Client: The target is a DinB superfamily protein from Planctomycetia: MSQRLRDALDSLRFARAYSLPLIDSFAPDEWFTMPPGGVTHLAWQVGHLAMAQYRMCIERVRGVRPEDAELIAPDVLALFVRESVPDPDPGRYPNPAELRAVLDRVNERVLADLADWPDADLDGPPAMTSHKYAKTKLECVRWCAAHEMLHAGQIGLLRRMLGRPALW

The starting minibinder is: MSEEFRKKVTEILKDMGFNDEEIDFFLEQFEEGLDDFDDFNQKLINSPELLREFIEQIAPFFLFLYNQ

Predicted structure:
Amino acid sequence: MSQRLRDALDSLRFARAYSLPLIDSFAPDEWFTMPPGGVTHLAWQVGHLAMAQYRMCIERVRGVRPEDAELIAPDVLALFVRESVPDPDPGRYPNPAELRAVLDRVNERVLADLADWPDADLDGPPAMTSHKYAKTKLECVRWCAAHEMLHAGQIGLLRRMLGRPALW
Amino acid sequence: MSEEFRKKVTEILKDMGFNDEEIDFFLEQFEEGLDDFDDFNQKLINSPELLREFIEQIAPFFLFLYNQ
Repeated sequence: MSQRLRDALDSLRFARAYSLPLIDSFAPDEWFTMPPGGVTHLAWQVGHLAMAQYRMCIERVRGVRPEDAELIAPDVLALFVRESVPDPDPGRYPNPAELRAVLDRVNERVLADLADWPDADLDGPPAMTSHKYAKTKLECVRWCAAHEMLHAGQIGLLRRMLGRPALW
Repeated sequence: MSEEFRKKVTEILKDMGFNDEEIDFFLEQFEEGLDDFDDFNQKLINSPELLREFIEQIAPFFLFLYNQ
């Protein structure tokens, strides 16, 4: 494993280590609670992180495969795309335990698959879909960590808006 | 990203000691990563304390990315 790939994977681990305490601070019955005038809830945030990691670290690295449905089902992925609007109805979504399992499963697959990924291939363009700023596969992986940190900040803010103190 | 929000984020990053190139990098990553800034970020605009807390928590990670 090259140093640059090791650094990118360490960034993914750092972002996840930052986001998980925030996520785990919510009781299961709070996962669908929106603050007054709010536009998001924890369940959407968790599903969105899983969707984004799949797209940035799997789809854009090696492309879509049929077996990926076992990792994140297409109908689940569709609930959490950037264009989706969080729905306060829990019946629209997998339950919190299922969402957490998807989040963990995608992360475990990414870390396992990239651990031995050929370094020279990382300089290649993203598979499938181009990205405005991430011009290589390696940059897509780095972007995924940055994206998770942005959402970790939003989860922290959501927690504060629901009347909870900062964890820090 | 609205001009008002961009200015407020820039001021916070300058107070943290970021130079112009680092600020431009942060704003590019931030805009790309959160395409729907207006819906969520309006609450941040109306709370200078929450906005500062949000930026201070995440900005050092983006500086790390800039230097790789």

Consultant: Every structure and binding outcome here is a computed prediction, and none comes from measurement.

Client: Could Glu32→Met/Asp38→Ser/Leu65→Val give the binder a tighter predicted hold? Its Glu32 lies against the target's Tyr133 and Trp143, Leu65 meets the target's Ala146, and Asp38 has no lasting contact.

Consultant: No, the predicted hold stays similar, so the starting design remains the current lead. Met32 meets the same rings, Ser38 stays clear, and Val65 only grazes the target. The rings seem to accept either long side chain.

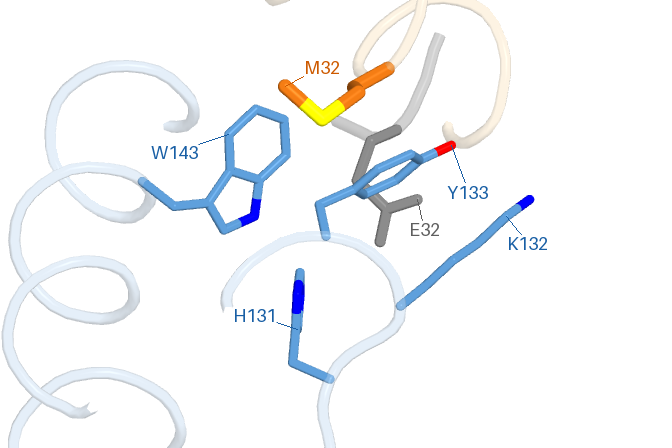
Glu32→Met near the target's Tyr133 and Trp143, with the old side chain gray, the new one orange and target residues blue. Dashes in these pictures mark polar contacts in a single prediction; the text follows the consensus of the predictions, so the two can differ.

Client: How would you describe the impact of Gly33→Asn? This glycine, in the binder's second helix, only brushes the target's Trp143, His147 and Leu150.

Consultant: Positive for predicted binding, and this candidate becomes the current lead. Asn33 settles against Trp143 and Leu150, probably filling space that glycine leaves empty.

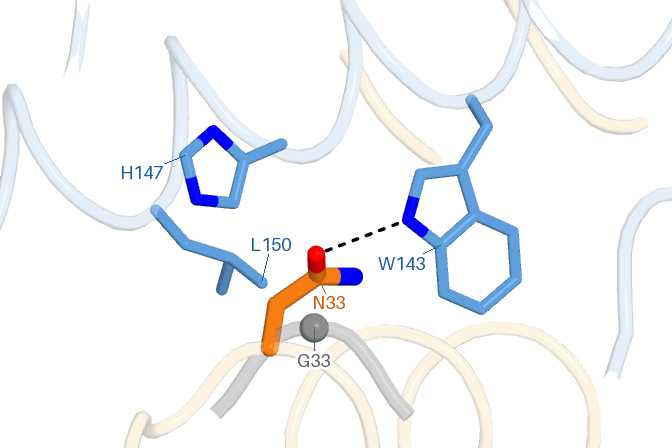
Gly33→Asn with the target's Trp143, His147 and Leu150.

Client: In the third helix, Phe61 nestles among the target's Ser11, Phe14, Ala145, Ala146 and Met149. True or false: with Phe61→Tyr, the binder is no longer predicted to bind as well as the current lead.

Consultant: True, it is predicted to bind less well. Tyr61 hydrogen-bonds to the Ser11 backbone but leaves both alanines, and the binder's Gln57 loses its hydrogen bonds. This largely nonpolar pocket appears to accommodate the added hydroxyl poorly.

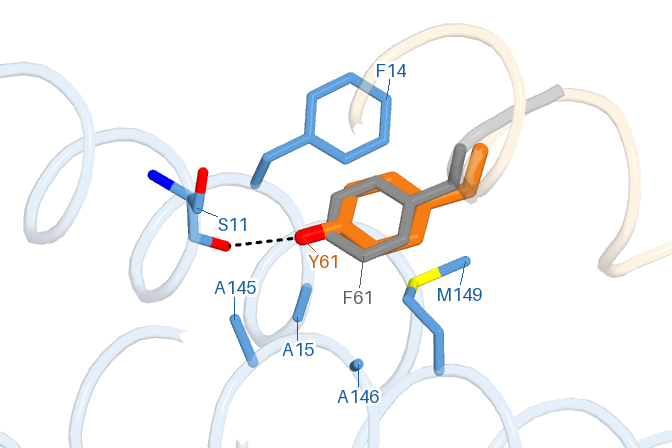
Phe61→Tyr among the target's Ser11, Phe14, Ala145, Ala146 and Met149.

Client: Should I expect Lys43→Leu to leave binding intact or change it? The lysine touches the target's Met161 and hydrogen-bonds to the backbone of its Pro36.

Consultant: Expect a change for the better, making this the current lead. Leu43 keeps the Met161 contact and gives up the hydrogen bond. A nonpolar neighbor may suit methionine, though the contacts alone don't explain the gain.

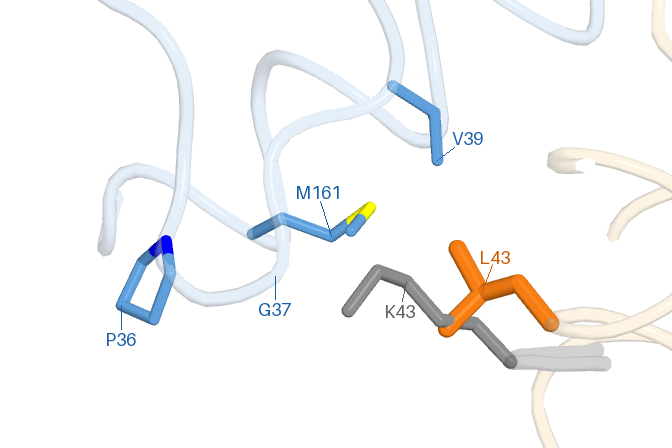
Lys43→Leu near the target's Pro36 and Met161.

Client: Is Gln29→Glu/Asn33→Pro expected to keep, gain or lose binding? Gln29 skims the target's Ala146 and Leu150, while Asn33 rests on its Trp143, His147 and Leu150.

Consultant: It is predicted to lose binding. Glu29 forms a salt bridge with the target's Arg142, but Pro33 leaves His147, and the binder's Asp36 loses hydrogen bonds to the target's His48 and His147. Proline may distort the helix, although the two swaps can't be separated.

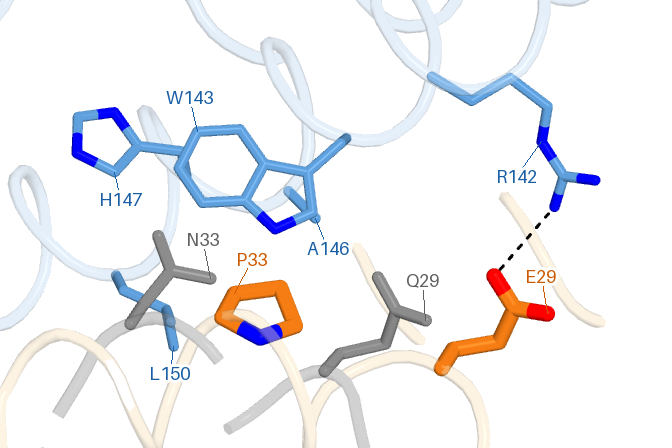
Gln29→Glu/Asn33→Pro with the target's Arg142, Trp143, His147 and Leu150.

Client: If Phe54→Val went in, would the modelled complex be more or less stable? The ring covers the target's Gly153, Gln154 and Leu157.

Consultant: Less stable in the model. Val54 reaches only Gly153, and the binder's Asp36 again loses its histidine bonds. The target's glycine leaves room that probably takes a large side chain to fill.

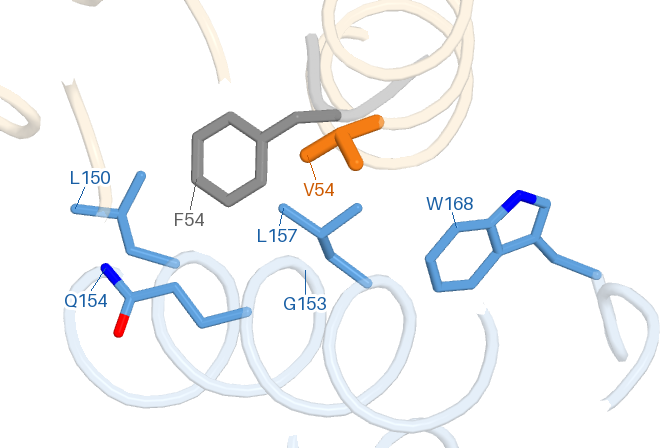
Phe54→Val facing the target's Gly153, Gln154 and Leu157.

Client: Could Glu32→Gln/Ile58→Val tighten the predicted hold? Glu32 leans on the target's Tyr133 and Trp143, and Ile58 hardly meets its Met149, Leu150 and Gly153.

Consultant: Yes, the predicted hold is tighter, and both swaps enter the current lead. Gln32 keeps Tyr133, while Val58 fits against Met149 and Leu150. The smaller residue may let the helix sit closer, but removing the charge at 32 could also contribute.

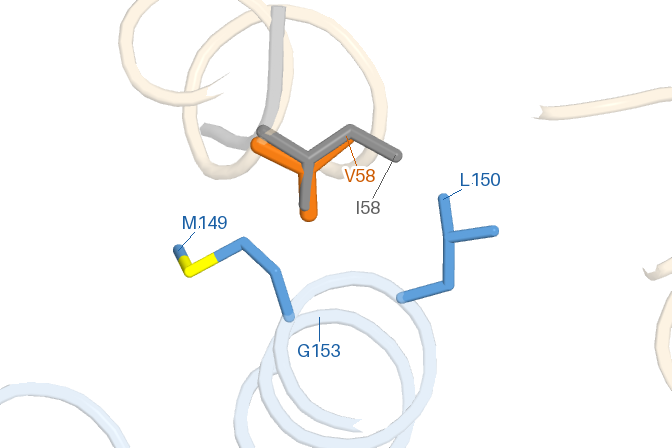
Ile58→Val with the target's Met149, Leu150 and Gly153.

Client: What is the impact of Gln32→Glu/Asn33→Val/Val58→Lys? Gln32 touches the target's Tyr133, Asn33 its Trp143, His147 and Leu150, and Val58 its Met149 and Leu150.

Consultant: Strongly negative, most likely. The prediction finds no reliable binding arrangement, so there are no new contacts to read. Burying lysine's charge against nonpolar residues is a plausible cause, though any of the swaps could contribute.

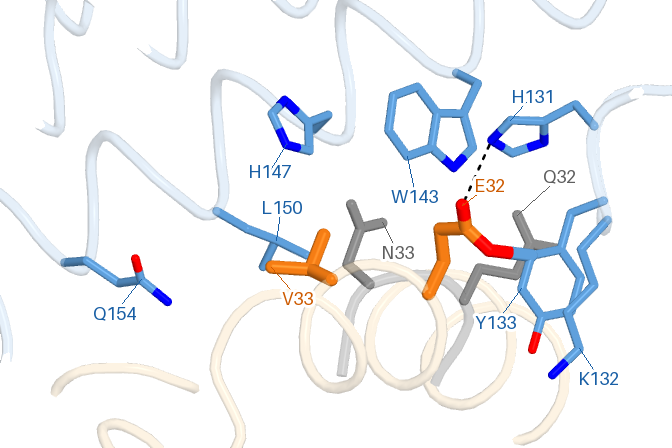
Gln32→Glu/Asn33→Val near the target's Tyr133, Trp143, His147 and Leu150.

Client: True or false: Gln32→Asn/Leu50→Ser/Phe61→Tyr is predicted to bind less well than the current lead. Gln32 meets the target's Tyr133, Leu50 its Leu157, and Phe61 its Phe14, Ala15, Ala145 and Met149.

Consultant: True, and the predicted loss is large. Asn32 adds a backbone hydrogen bond to the target's Trp143, but Ser50 scarcely reaches Leu157, and Tyr61 again trades alanine contacts for a bond to the target's Ser11 backbone. The new hydrogen bonds apparently can't repay the lost nonpolar packing.

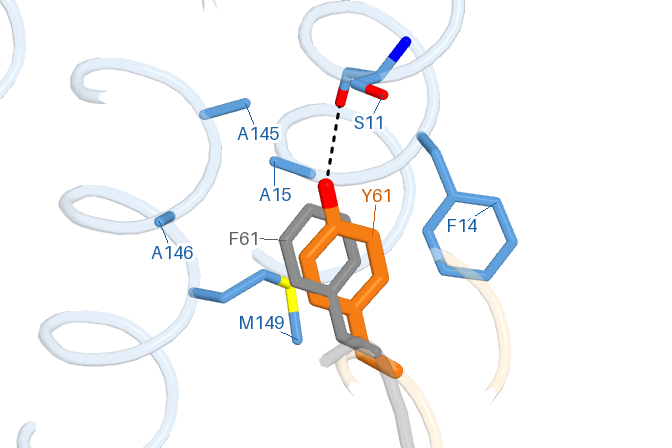
Phe61→Tyr with the target's Ser11, Phe14, Ala15, Ala145 and Met149.

Client: Should I expect Asn33→Val/Asp36→Asn/Phe40→Tyr to change binding? Asn33 sits on the target's Trp143, His147 and Leu150, Asp36 forms a salt bridge with its Arg82, and Phe40 contacts its Val39, Thr40, Gln154 and Leu157.

Consultant: Yes, expect it to be much worse. Val33 and Tyr40 keep those neighbors, but neutral Asn36 touches Arg82 without the salt bridge. The lost charge is one suspect. Another is valine, which favors helices poorly and has now appeared at 33 in two large predicted losses.

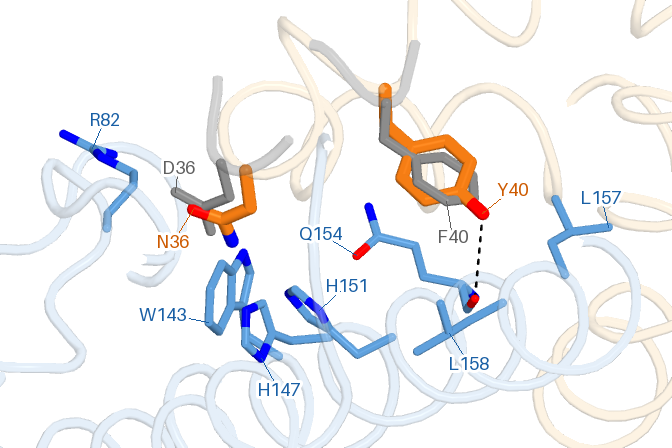
Asp36→Asn/Phe40→Tyr with the target's Arg82, His147, Gln154 and Leu157.

Client: Is Asn33→Gln/Phe37→Met/Leu50→Lys expected to keep, gain or lose binding? Asn33 has those same partners, Phe37 lies on the target's Leu150, His151 and Gln154, and Leu50 on its Leu157.

Consultant: It is predicted to gain, and all three join the current lead. Gln33 adds a hydrogen bond to the Trp143 backbone, Met37 keeps Leu150 and Gln154, and Lys50 spans the target's Leu157 and Met161. Extra reach at 33 and 50 may help, though no swap can claim the credit alone.

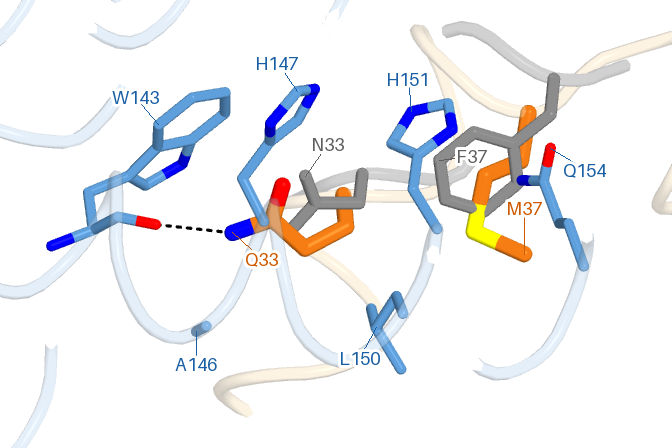
Asn33→Gln/Phe37→Met with the target's Trp143, Leu150, His151 and Gln154.

Client: With Gln57→Glu, would the modelled complex be more or less stable? The glutamine's backbone hydrogen-bonds to the target's Tyr18.

Consultant: About equally stable in the model, so the current lead stands. Glu57 rests against Tyr18 and hydrogen-bonds to it, while a few contacts elsewhere slip. The site seems to tolerate the charge without rewarding it.

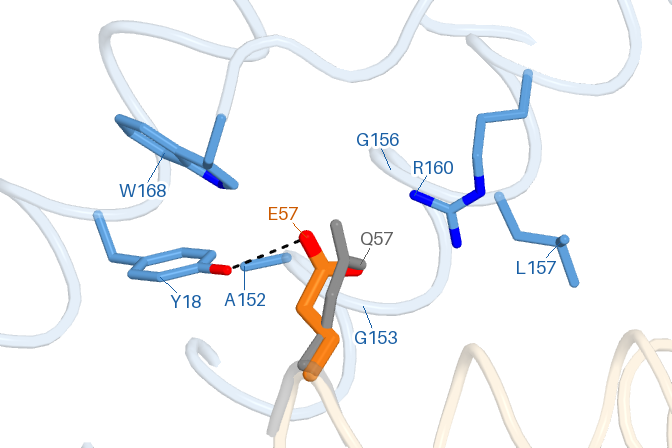
Gln57→Glu near the target's Tyr18, Gly153 and Arg160.

Client: Could Gln32→Glu/Asp36→Glu give a tighter predicted hold? Gln32 touches the target's Tyr133 and Trp143. Asp36 contacts its Arg82 and hydrogen-bonds to its His48, His147 and His151.

Consultant: No, the predicted hold is looser. Glu32 keeps only Tyr133, and Glu36 still touches Arg82 but bonds to His147 alone. The histidine cluster probably suits aspartate's shorter reach, though the charge at 32 may also cost something.

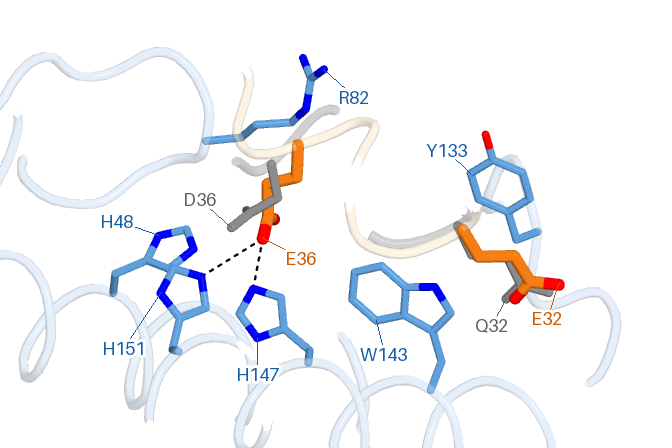
Gln32→Glu/Asp36→Glu with the target's His48, Tyr133, His147 and His151.

Client: How would you describe the impact of Gln32→Met/Gln33→His/Leu65→Val? Gln32 meets the target's Tyr133 and Trp143. Gln33 touches its Trp143, His147 and Leu150 and bonds to the Trp143 backbone, while Leu65 makes only glancing contact.

Consultant: Positive for predicted binding, and this becomes the current lead. His33 hydrogen-bonds to Trp143 and to the backbones of Trp143 and His147, and also reaches the target's Ala146. Met32 adds a backbone bond to Trp143, and Val65 stays peripheral. Histidine is the likeliest contributor, since the earlier candidate with Met32 and Val65 changed little, although its background differed.

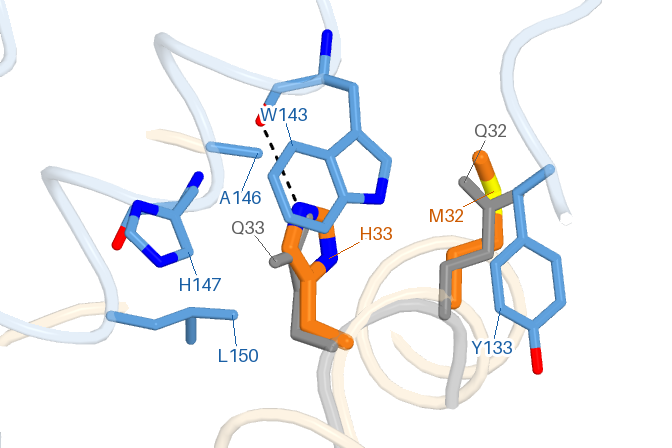
Gln32→Met/Gln33→His with the target's Tyr133, Trp143, Ala146 and His147.

Client: True or false: Glu53→Asp/Gln57→Leu/Phe61→Glu is expected to bind less well than the current lead. Glu53 touches the target's Leu157 and forms a salt bridge with its Arg160, Gln57 meets its Gly153, and Phe61 fills the pocket by its Phe14 and Met149.

Consultant: True, predicted binding falls. Asp53 keeps the salt bridge but leaves Leu157, while Leu57 picks up the target's Gly156, Leu157 and Arg160. Glu61 touches only the target's Phe14 and Tyr18. Replacing the pocket's ring with a charge is probably the main cost.

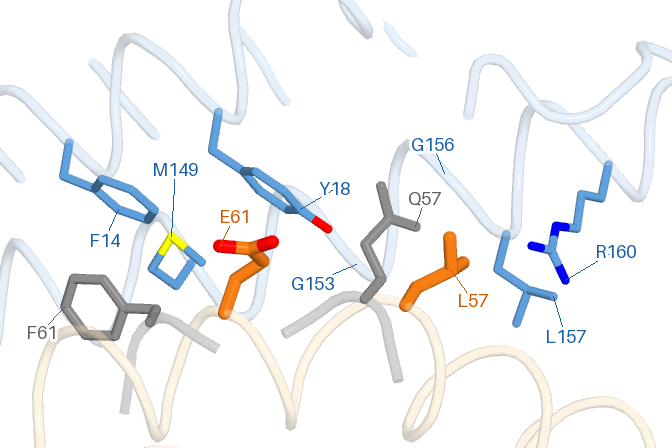
Gln57→Leu/Phe61→Glu with the target's Phe14, Tyr18, Met149 and Leu157.

Client: Should I expect Lys50→Gln/Phe64→Leu to leave binding intact? Lys50 lies along the target's Leu157 and Met161, and Phe64 against its Asp10 and Phe14.

Consultant: No, expect a change for the worse. Gln50 only brushes its partners, Leu64 keeps just Phe14, and the binder's Gln68 loses its hydrogen bonds to the target's Asp7 and Arg142. Smaller side chains seem to loosen both edges of the interface.

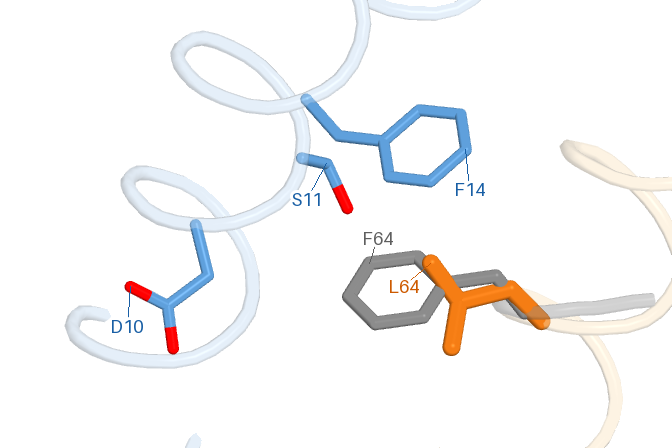
Phe64→Leu near the target's Asp10, Ser11 and Phe14.

Client: Which design is best overall?

Consultant: The current lead, carrying Met32, His33, Met37, Leu43, Lys50, Val58 and Val65. It is predicted to bind far better than the start, with a confidently modelled interface.

Its sequence is: MSEEFRKKVTEILKDMGFNDEEIDFFLEQFEMHLDDMDDFNQLLINSPEKLREFIEQVAPFFLFVYNQ

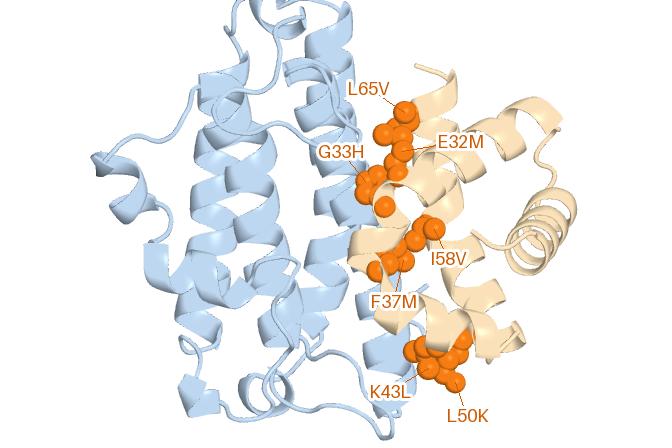
The final complex, with the target pale blue, the binder pale orange and side chains that differ from the start as orange spheres.

Client: What does this target want from a binder?

Consultant: The predictions favor a nonpolar core, with the binder's Phe61 in the pocket by the target's Phe14 and Met149, Phe54 over its Gly153, and a small hydrophobic residue at 58 against its Met149 and Leu150. The binder's Phe40, Phe62 and Phe64 extend that surface.

They also favor a residue at binder position 33 that both fills space and hydrogen-bonds around the target's Trp143, such as histidine, with an uncharged neighbor at 32. The binder's Asp36 suits the target's histidine cluster and Arg82, and Glu53 pairs with the target's Arg160. Near the target's Leu157 and Met161, leucine at binder position 43 and a long side chain at 50 fare well.

The clearest things to avoid are tyrosine at 61 and shrinking 54 to valine. On less direct evidence, from combined swaps, the predictions also disfavor charge at 58 or 61, proline or valine at 33, altering Asp36, and trimming 50 or 64.